Single substitutions in a nanobody designed against YoeB

The target was the endoribonuclease YoeB from Cyanophyceae, possibly a single domain of the full protein. The site combined a helical face with neighboring strands and presented hydrophobic side chains interspersed with charged ones. The binder was a 115-residue nanobody (VHH). All structures and binding effects described here were computed, and none was measured.

Target sequence: MGDEGDIQRQREAVFQPEFIEDLEYWVSKDRKMALRILKIVKEILRDPFEGIGKPEPLKYEYSGCWSRRINQEHRLVYLVSEDRIDFLKARYHYE

Starting nanobody sequence: QVQLQESGGGLVQAGGSLRLSCAVSGISLSSLVTYWYRQAPGKQRELVAIIISEDTKLYADSAKGRFTISRDNTKNTVYLQMDNLKPEDTAVYYCNALSEDGDYWGQGTQVTVSS

Modelled complex:
């Protein structure tokens, strides 16, 4: 656990198609939300396991993924690997 | 007013490189999130890269390892370095910038990669 958390270099960031669709939704609906999502992305790249938005590991079909709260209704979902972070979703939360 | 103008596109052979530039006027880059998008004829627009700050860059999986987004705040310009180009990279490339006040787009620059 701690060995992977000791890497000081930032992981590479990759955004997946659904994340892009969600971000474009927020650009059109609520520009401030879009900017907040990107701030959370920056924080995740600095530390994927601690920080704003109550980082939580996900289970079941999202095993290996983590979430951050964007607000009460919406979550940012991401997958952490040794050398990269994949950003999957930024709208709604797991149901 | 805020304007974005892309340049640097053109015709290049597969395996080659191009550097795209996006000159921004009317607003400082330091207050913006900047994107490169591309759109091939008959296809949906595809996000290629985002730069939030000089240290924070995001890439689509198709661009990882081949494309590099960067910016020069003193020239108020964002760049996309594209290496090892492939025919499937052929598209119009658009610069886009986002602030609390607006979503700004350039007119696009054509990149054509021949085999």
């Amino acid at each position: 656990m701690g060995d992977e958390g000791d890497i000081q270099r930032q992981r590479e960031a990759v955004f997946q198609p659904e994340f892009i669709e969600d971000l474009e939704y927020w650009v059109s609906k609520d520009r401030k939300m879009a900017l907040r999502i990107l701030k959370i992305v920056k924080e995740i790249l600095r530390d994927p396991f601690e920080g704003i938005g109550k980082p939580e590991p996900l289970k079941y079909e999202y095993s290996g993924c983590w979430s951050r709260r964007i607000n009460q209704e919406h979550r940012l979902v991401y997958l952490v690997s040794e050398d990269r972070i994949d950003f999957l979703k930024a709208r709604y939360h797991y149901e | 007013q805020v304007q974005l103008q892309e340049s640097g596109g053109g015709l290049v052979q597969a395996g080659g490189s191009l550097r795209l530039s996006c000159a921004v006027s009317g607003i400082s880059l330091s207050s913006l999130v900047t994107y490169w998008y591309r759109q091939a004829p008959g296809k949906q627009r595809e996000l290629v890269a985002i730069i939030i700050s000089e240290d924070t860059k995001l890439y689509a999986d198709s661009a990882k390892g081949r494309f590099t987004i960067s910016r020069d705040n003193t020239k108020n310009t964002v760049y996309l370095q594209m290496d090892n180009l492939k025919p499937e990279d052929t598209a119009v490339y658009y610069c886009n910038a986002l602030s609390e006040d607006g979503d700004y787009w350039g007119q696009g620059t054509q990149v054509t990669v021949s085999s």

Residues were numbered sequentially along each chain, not by an antibody scheme. Each variant carried one substitution in the nanobody and was compared with the parent, the best design up to that point.

Y35N changed a CDR1 tyrosine that only grazed target L23 and L38. The substitution was predicted to be neutral and was not kept. N35 made no stable contact, and nanobody L47, K64 and L98 lost their packing on target I20, E12 and V27, respectively. The tyrosine had apparently contributed little.

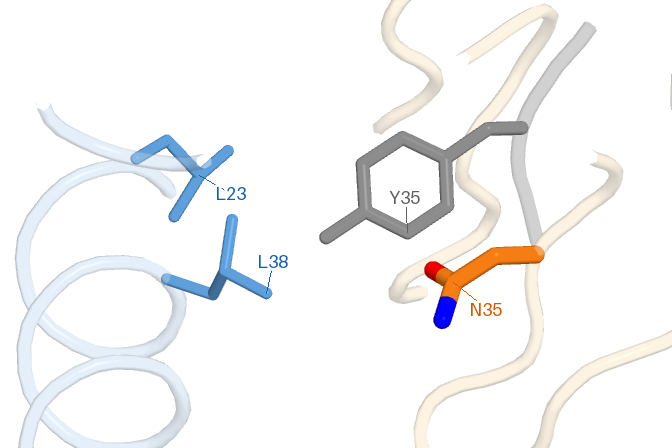
Y35N near target L23 and L38, with the old side chain in gray, the new one in orange and target residues in blue. Each close-up shows one of several predicted models, with close polar atoms joined by dashes; a bond that most other predictions lack is treated as absent in the text.

I50V shortened a CDR2 isoleucine that packed against target F15. This variant underperformed in silico and was discarded. It yielded no reliable model of the complex, so its contacts could not be assessed. Valine is one carbon shorter and may have left a gap beside the phenylalanine ring.

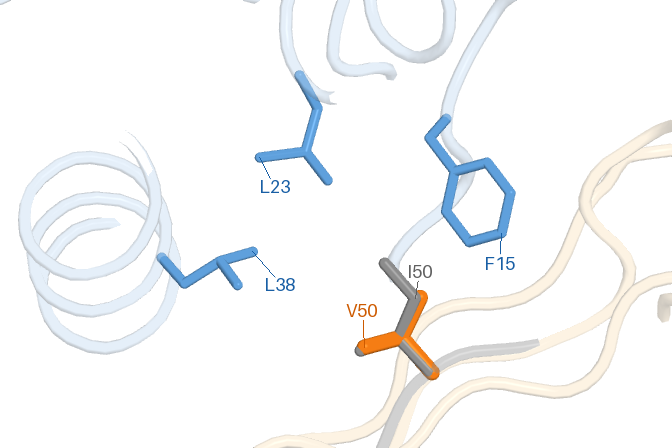
I50V superimposed on the parent's pose, with target F15, L23 and L38.

Y59L replaced a CDR2 tyrosine whose backbone formed a hydrogen bond with the backbone of target A13. Predicted binding was essentially unchanged, and the parent was retained. L59 had no persistent contact, and nanobody L98 lost its packing on target V27. The original interaction had not involved the tyrosine ring, which may explain the tolerance, although the hydrogen bond also lapsed without evident cost.

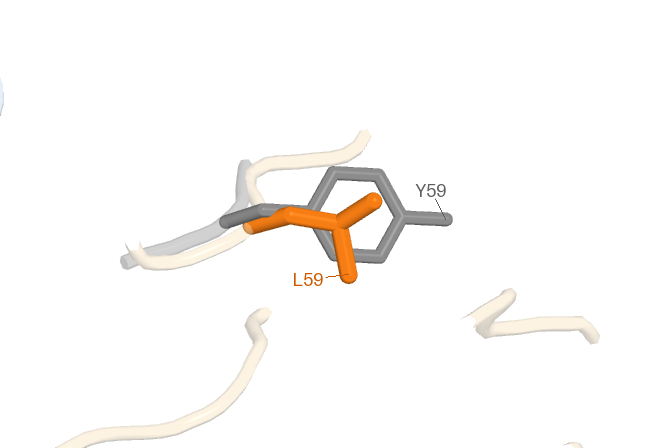
Y59L with the parent superimposed on the variant's pose; no target residue is near enough to be drawn.

In CDR3, L98V altered a leucine that lay against target V27, R31 and L35. The predicted effect was strongly negative, and the variant was dropped. No dependable binding pose emerged. Valine is shorter and branches next to the backbone, so it probably could not reach far enough to cover this part of the helical face.

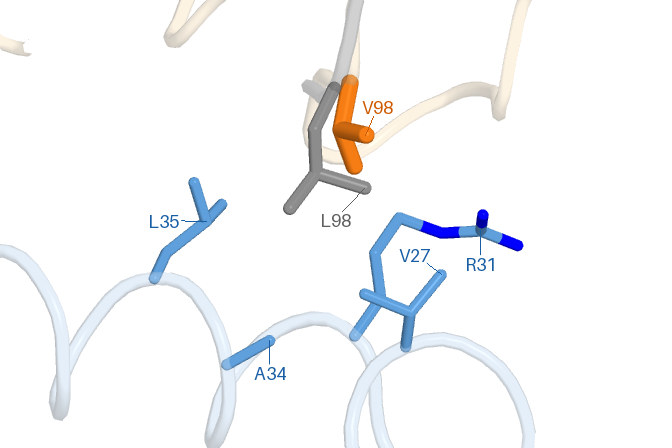
L98V overlaid on the parent's pose, with target V27, R31, A34 and L35.

L58R put arginine in place of a CDR2 leucine that contacted target A13, F15 and V41. It was predicted to be highly deleterious and was rejected. The complex could not be modelled with confidence. The leucine's neighbors were nonpolar, and burying a long, charged side chain among them would probably be costly.

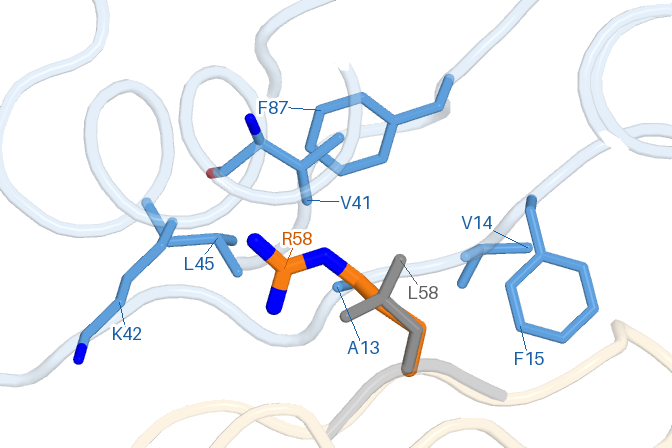
L58R placed on the parent's pose, with target A13, V14, F15, V41, K42, L45 and F87.

I52V trimmed a CDR2 isoleucine that rested on target L38. The change was predicted to be harmless but offered no advantage, so I52 stayed. V52 packed on target L38 and K42, while nanobody K64 lost its packing on target E12. A smaller branched, hydrophobic side chain seemed sufficient to preserve the leucine contact.

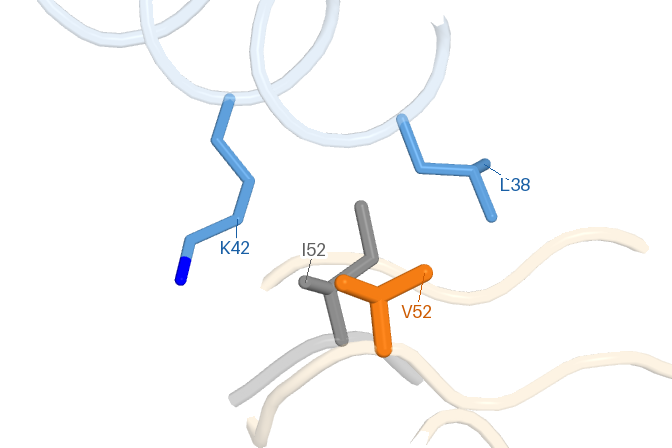
I52V beside target L38 and K42.

Y59M returned to the tyrosine that was linked to target A13 through its backbone. The variant performed about as well as the parent in silico and was not adopted. Like leucine, methionine made no lasting contact here, again suggesting that little depended on this side chain.

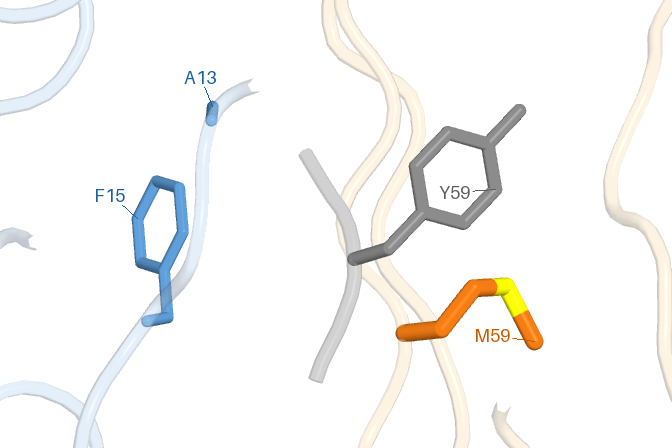
Y59M near target A13 and F15.

D103E lengthened a CDR3 aspartate that packed against target V27. The predicted effect was negligible, and the parent stood. E103 kept the same contact. It still presented a carboxylate to a nonpolar side chain, so the extra length probably did little to change the chemical match.

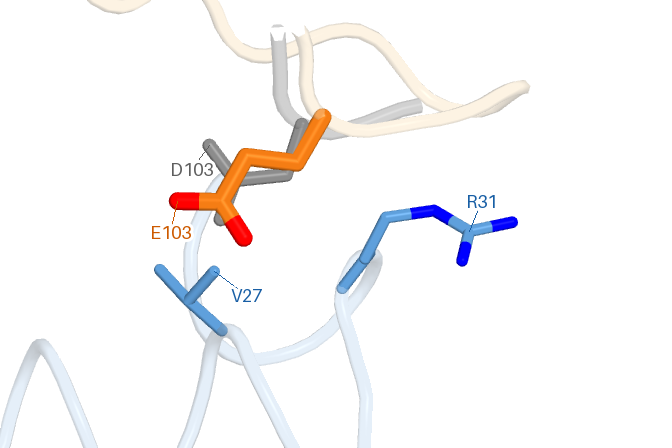
D103E with target V27 and R31.

D103L replaced the same aspartate, next to target V27, with leucine. This substitution was predicted to boost binding, and the variant became the parent. L103 also packed on V27, so no new partner accounted for the gain. Given the neutral result with glutamate, the likely benefit lay in exchanging a negative charge for a hydrophobic group beside the valine.

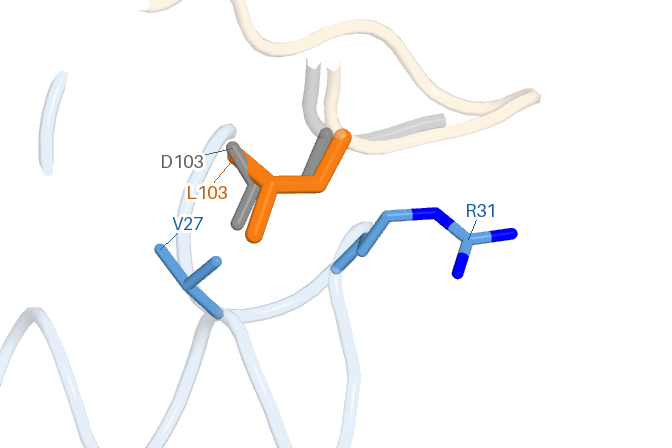
D103L with target V27 and R31.

D55N removed the charge from a CDR2 aspartate that had no consistent contact with the target. It was predicted to be neutral and was set aside. N55 likewise stayed clear of the target, as expected for a position outside the interface. Elsewhere, nanobody D61 came close to the similarly charged target D86.

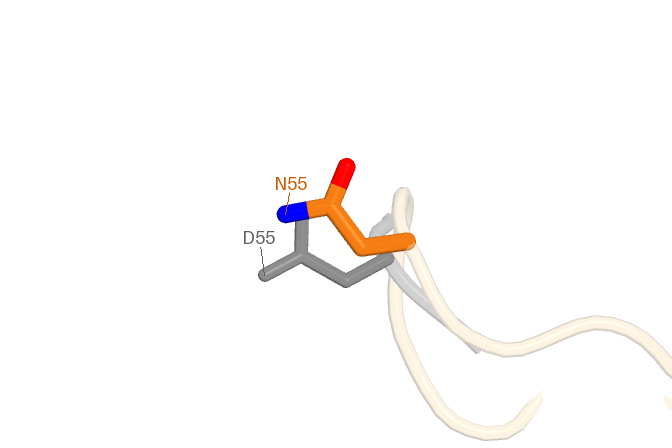
D55N, with no target residue close enough to be drawn.

L58H introduced histidine where the parent's leucine packed on target A13, F15, V41 and F87. The variant underperformed severely in silico, and L58 was retained. No credible pose was obtained. Together with the arginine result, this suggested that the hydrophobic patch accepted polar side chains poorly, although a mismatch in shape could also have contributed in both cases.

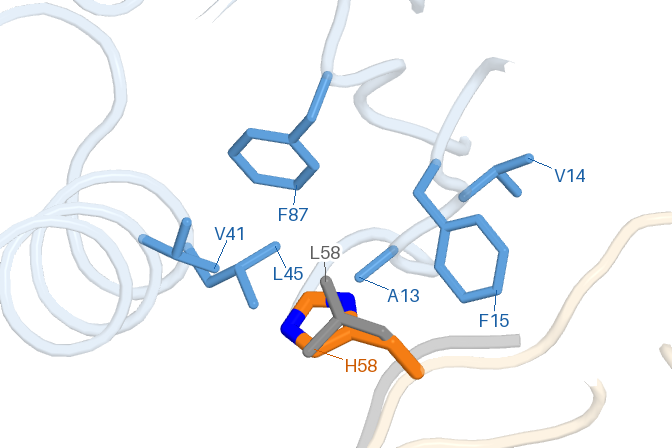
L58H superimposed on the parent's pose, with target A13, V14, F15, V41, L45 and F87.

V33L enlarged a CDR1 valine that touched target L38. The substitution was predicted to diminish binding sharply and was not carried forward. Its binding pose was too uncertain to interpret. Because both residues are hydrophobic, the likely cause was steric, with too little room for the longer leucine.

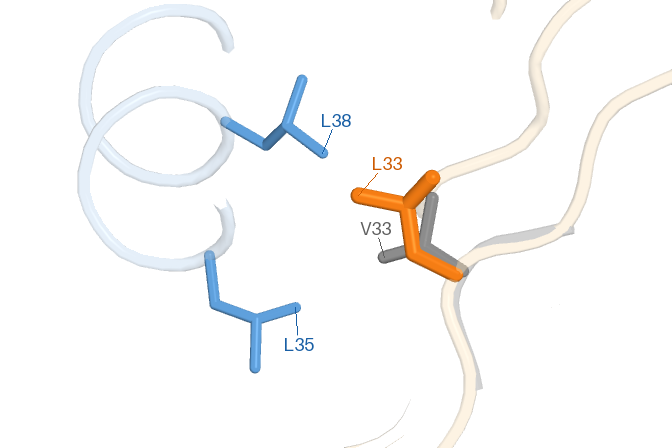
V33L overlaid on the parent's pose, with target L35 and L38.

S53D added a negative charge in CDR2, at a serine that made only marginal contact with target K42. The predicted effect was positive, and this variant, which also carried D103L, became the parent. D53 formed a salt bridge with K42. Pairing the lysine with an opposite charge probably turned a glancing contact into a useful one.

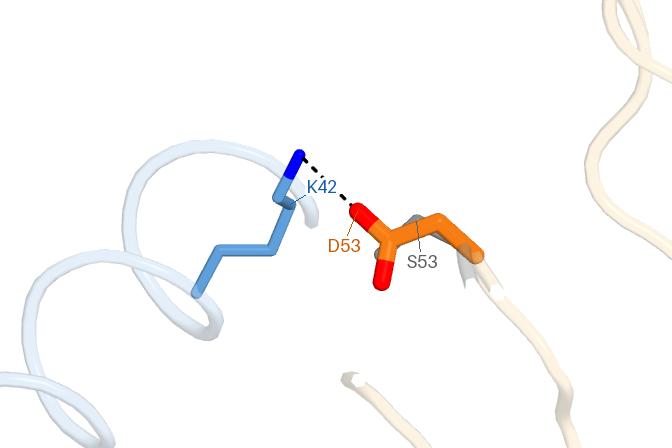
S53D beside target K42.

L98W placed tryptophan at the CDR3 leucine that contacted target V27, R31 and L35. The variant outperformed the parent in silico and replaced it. W98 kept those contacts and extended to target A34 and L38. Nanobody S99 gained a backbone hydrogen bond to target R31, and nanobody E100 formed a salt bridge with target K32 while losing its packing on target L35. Nanobody I52 lost a contact with target K42, and nanobody D61 approached the like charge of target D86. The broad indole ring probably covered more of the helical face, an interpretation consistent with the poor result for the smaller valine.

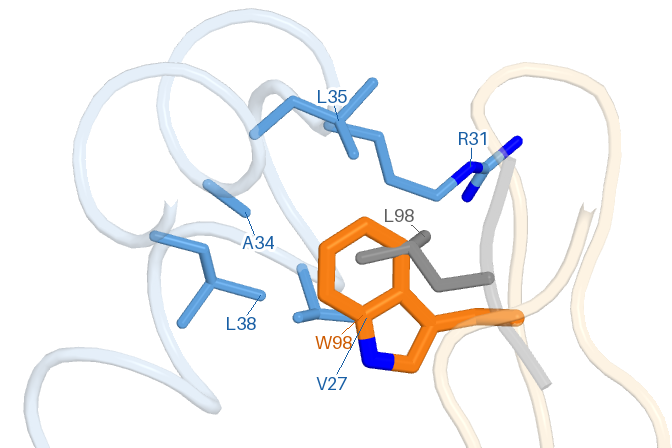
L98W with target V27, R31, A34, L35 and L38.

I52S exchanged the isoleucine on target L38 for a small polar residue. It was predicted to be very harmful and was discarded. The variant could not be placed reliably on the target. Since valine had been tolerated, the position appeared to need some hydrophobic bulk against L38, which serine could not supply.

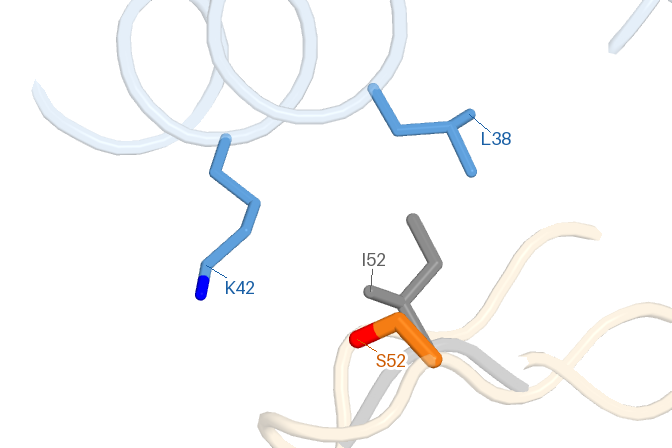
I52S placed on the parent's pose, with target L38 and K42.

Y35F removed the hydroxyl from the CDR1 tyrosine, which had no stable target contact in this parent. The substitution was predicted to be beneficial and was kept. F35 packed on target L23 and V27, and nanobody I52 and K64 gained packing on target K42 and R84, respectively. A wholly nonpolar ring probably settled more readily against the hydrophobic surface. This reading also fit the neutral result in the starting design with asparagine, which was polar and offered no such packing.

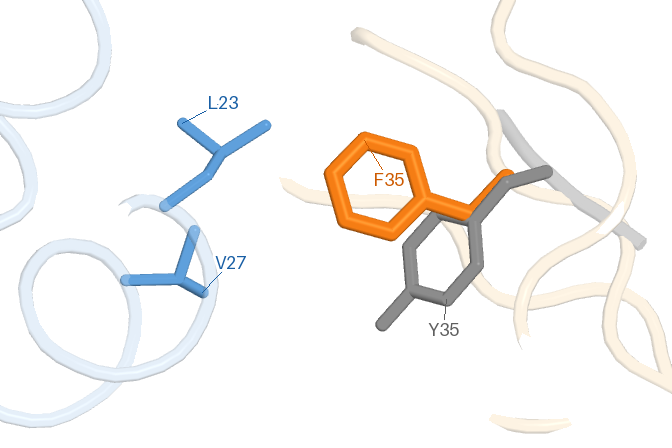
Y35F with target L23 and V27.

The best design overall combined Y35F, S53D, L98W and D103L. It far outperformed the starting nanobody in silico, and its interface was predicted with confidence. L103 no longer showed a stable target contact in this model, leaving its contribution to the finished design uncertain.

Final nanobody sequence: QVQLQESGGGLVQAGGSLRLSCAVSGISLSSLVTFWYRQAPGKQRELVAIIIDEDTKLYADSAKGRFTISRDNTKNTVYLQMDNLKPEDTAVYYCNAWSEDGLYWGQGTQVTVSS

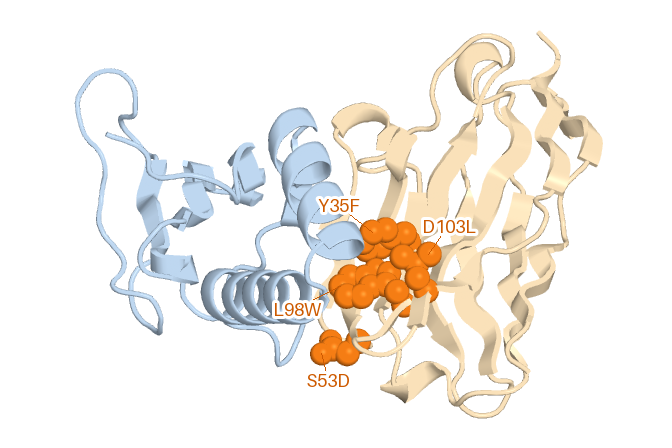
The final complex, with the target in pale blue, the nanobody in pale orange and the side chains that differ from the start as orange spheres.

Overall, the predictions favored closely fitted hydrophobic packing, with complementary charges alongside it. On the target's helical face, they favored a large aromatic residue at nanobody position 98 and phenylalanine at 35, together covering target L23, V27, R31, A34, L35 and L38. Target L38 was also served by valine at nanobody position 33 and isoleucine or valine at 52, while the patch around target F15 favored isoleucine at 50 and leucine at 58. Aspartate at nanobody position 53 suited target K42, and leucine was preferred to an acidic residue at 103. Nanobody Y37, D61, K64 and E100 made polar contacts with target E24, R84, E12 and K32, respectively, but were never varied, and positions 55 and 59 tolerated the substitutions tried. The changes to avoid, according to the predictions, were shortening the nanobody side chains at 50 or 98, enlarging the one at 33, and placing polar or charged residues at 52 or 58.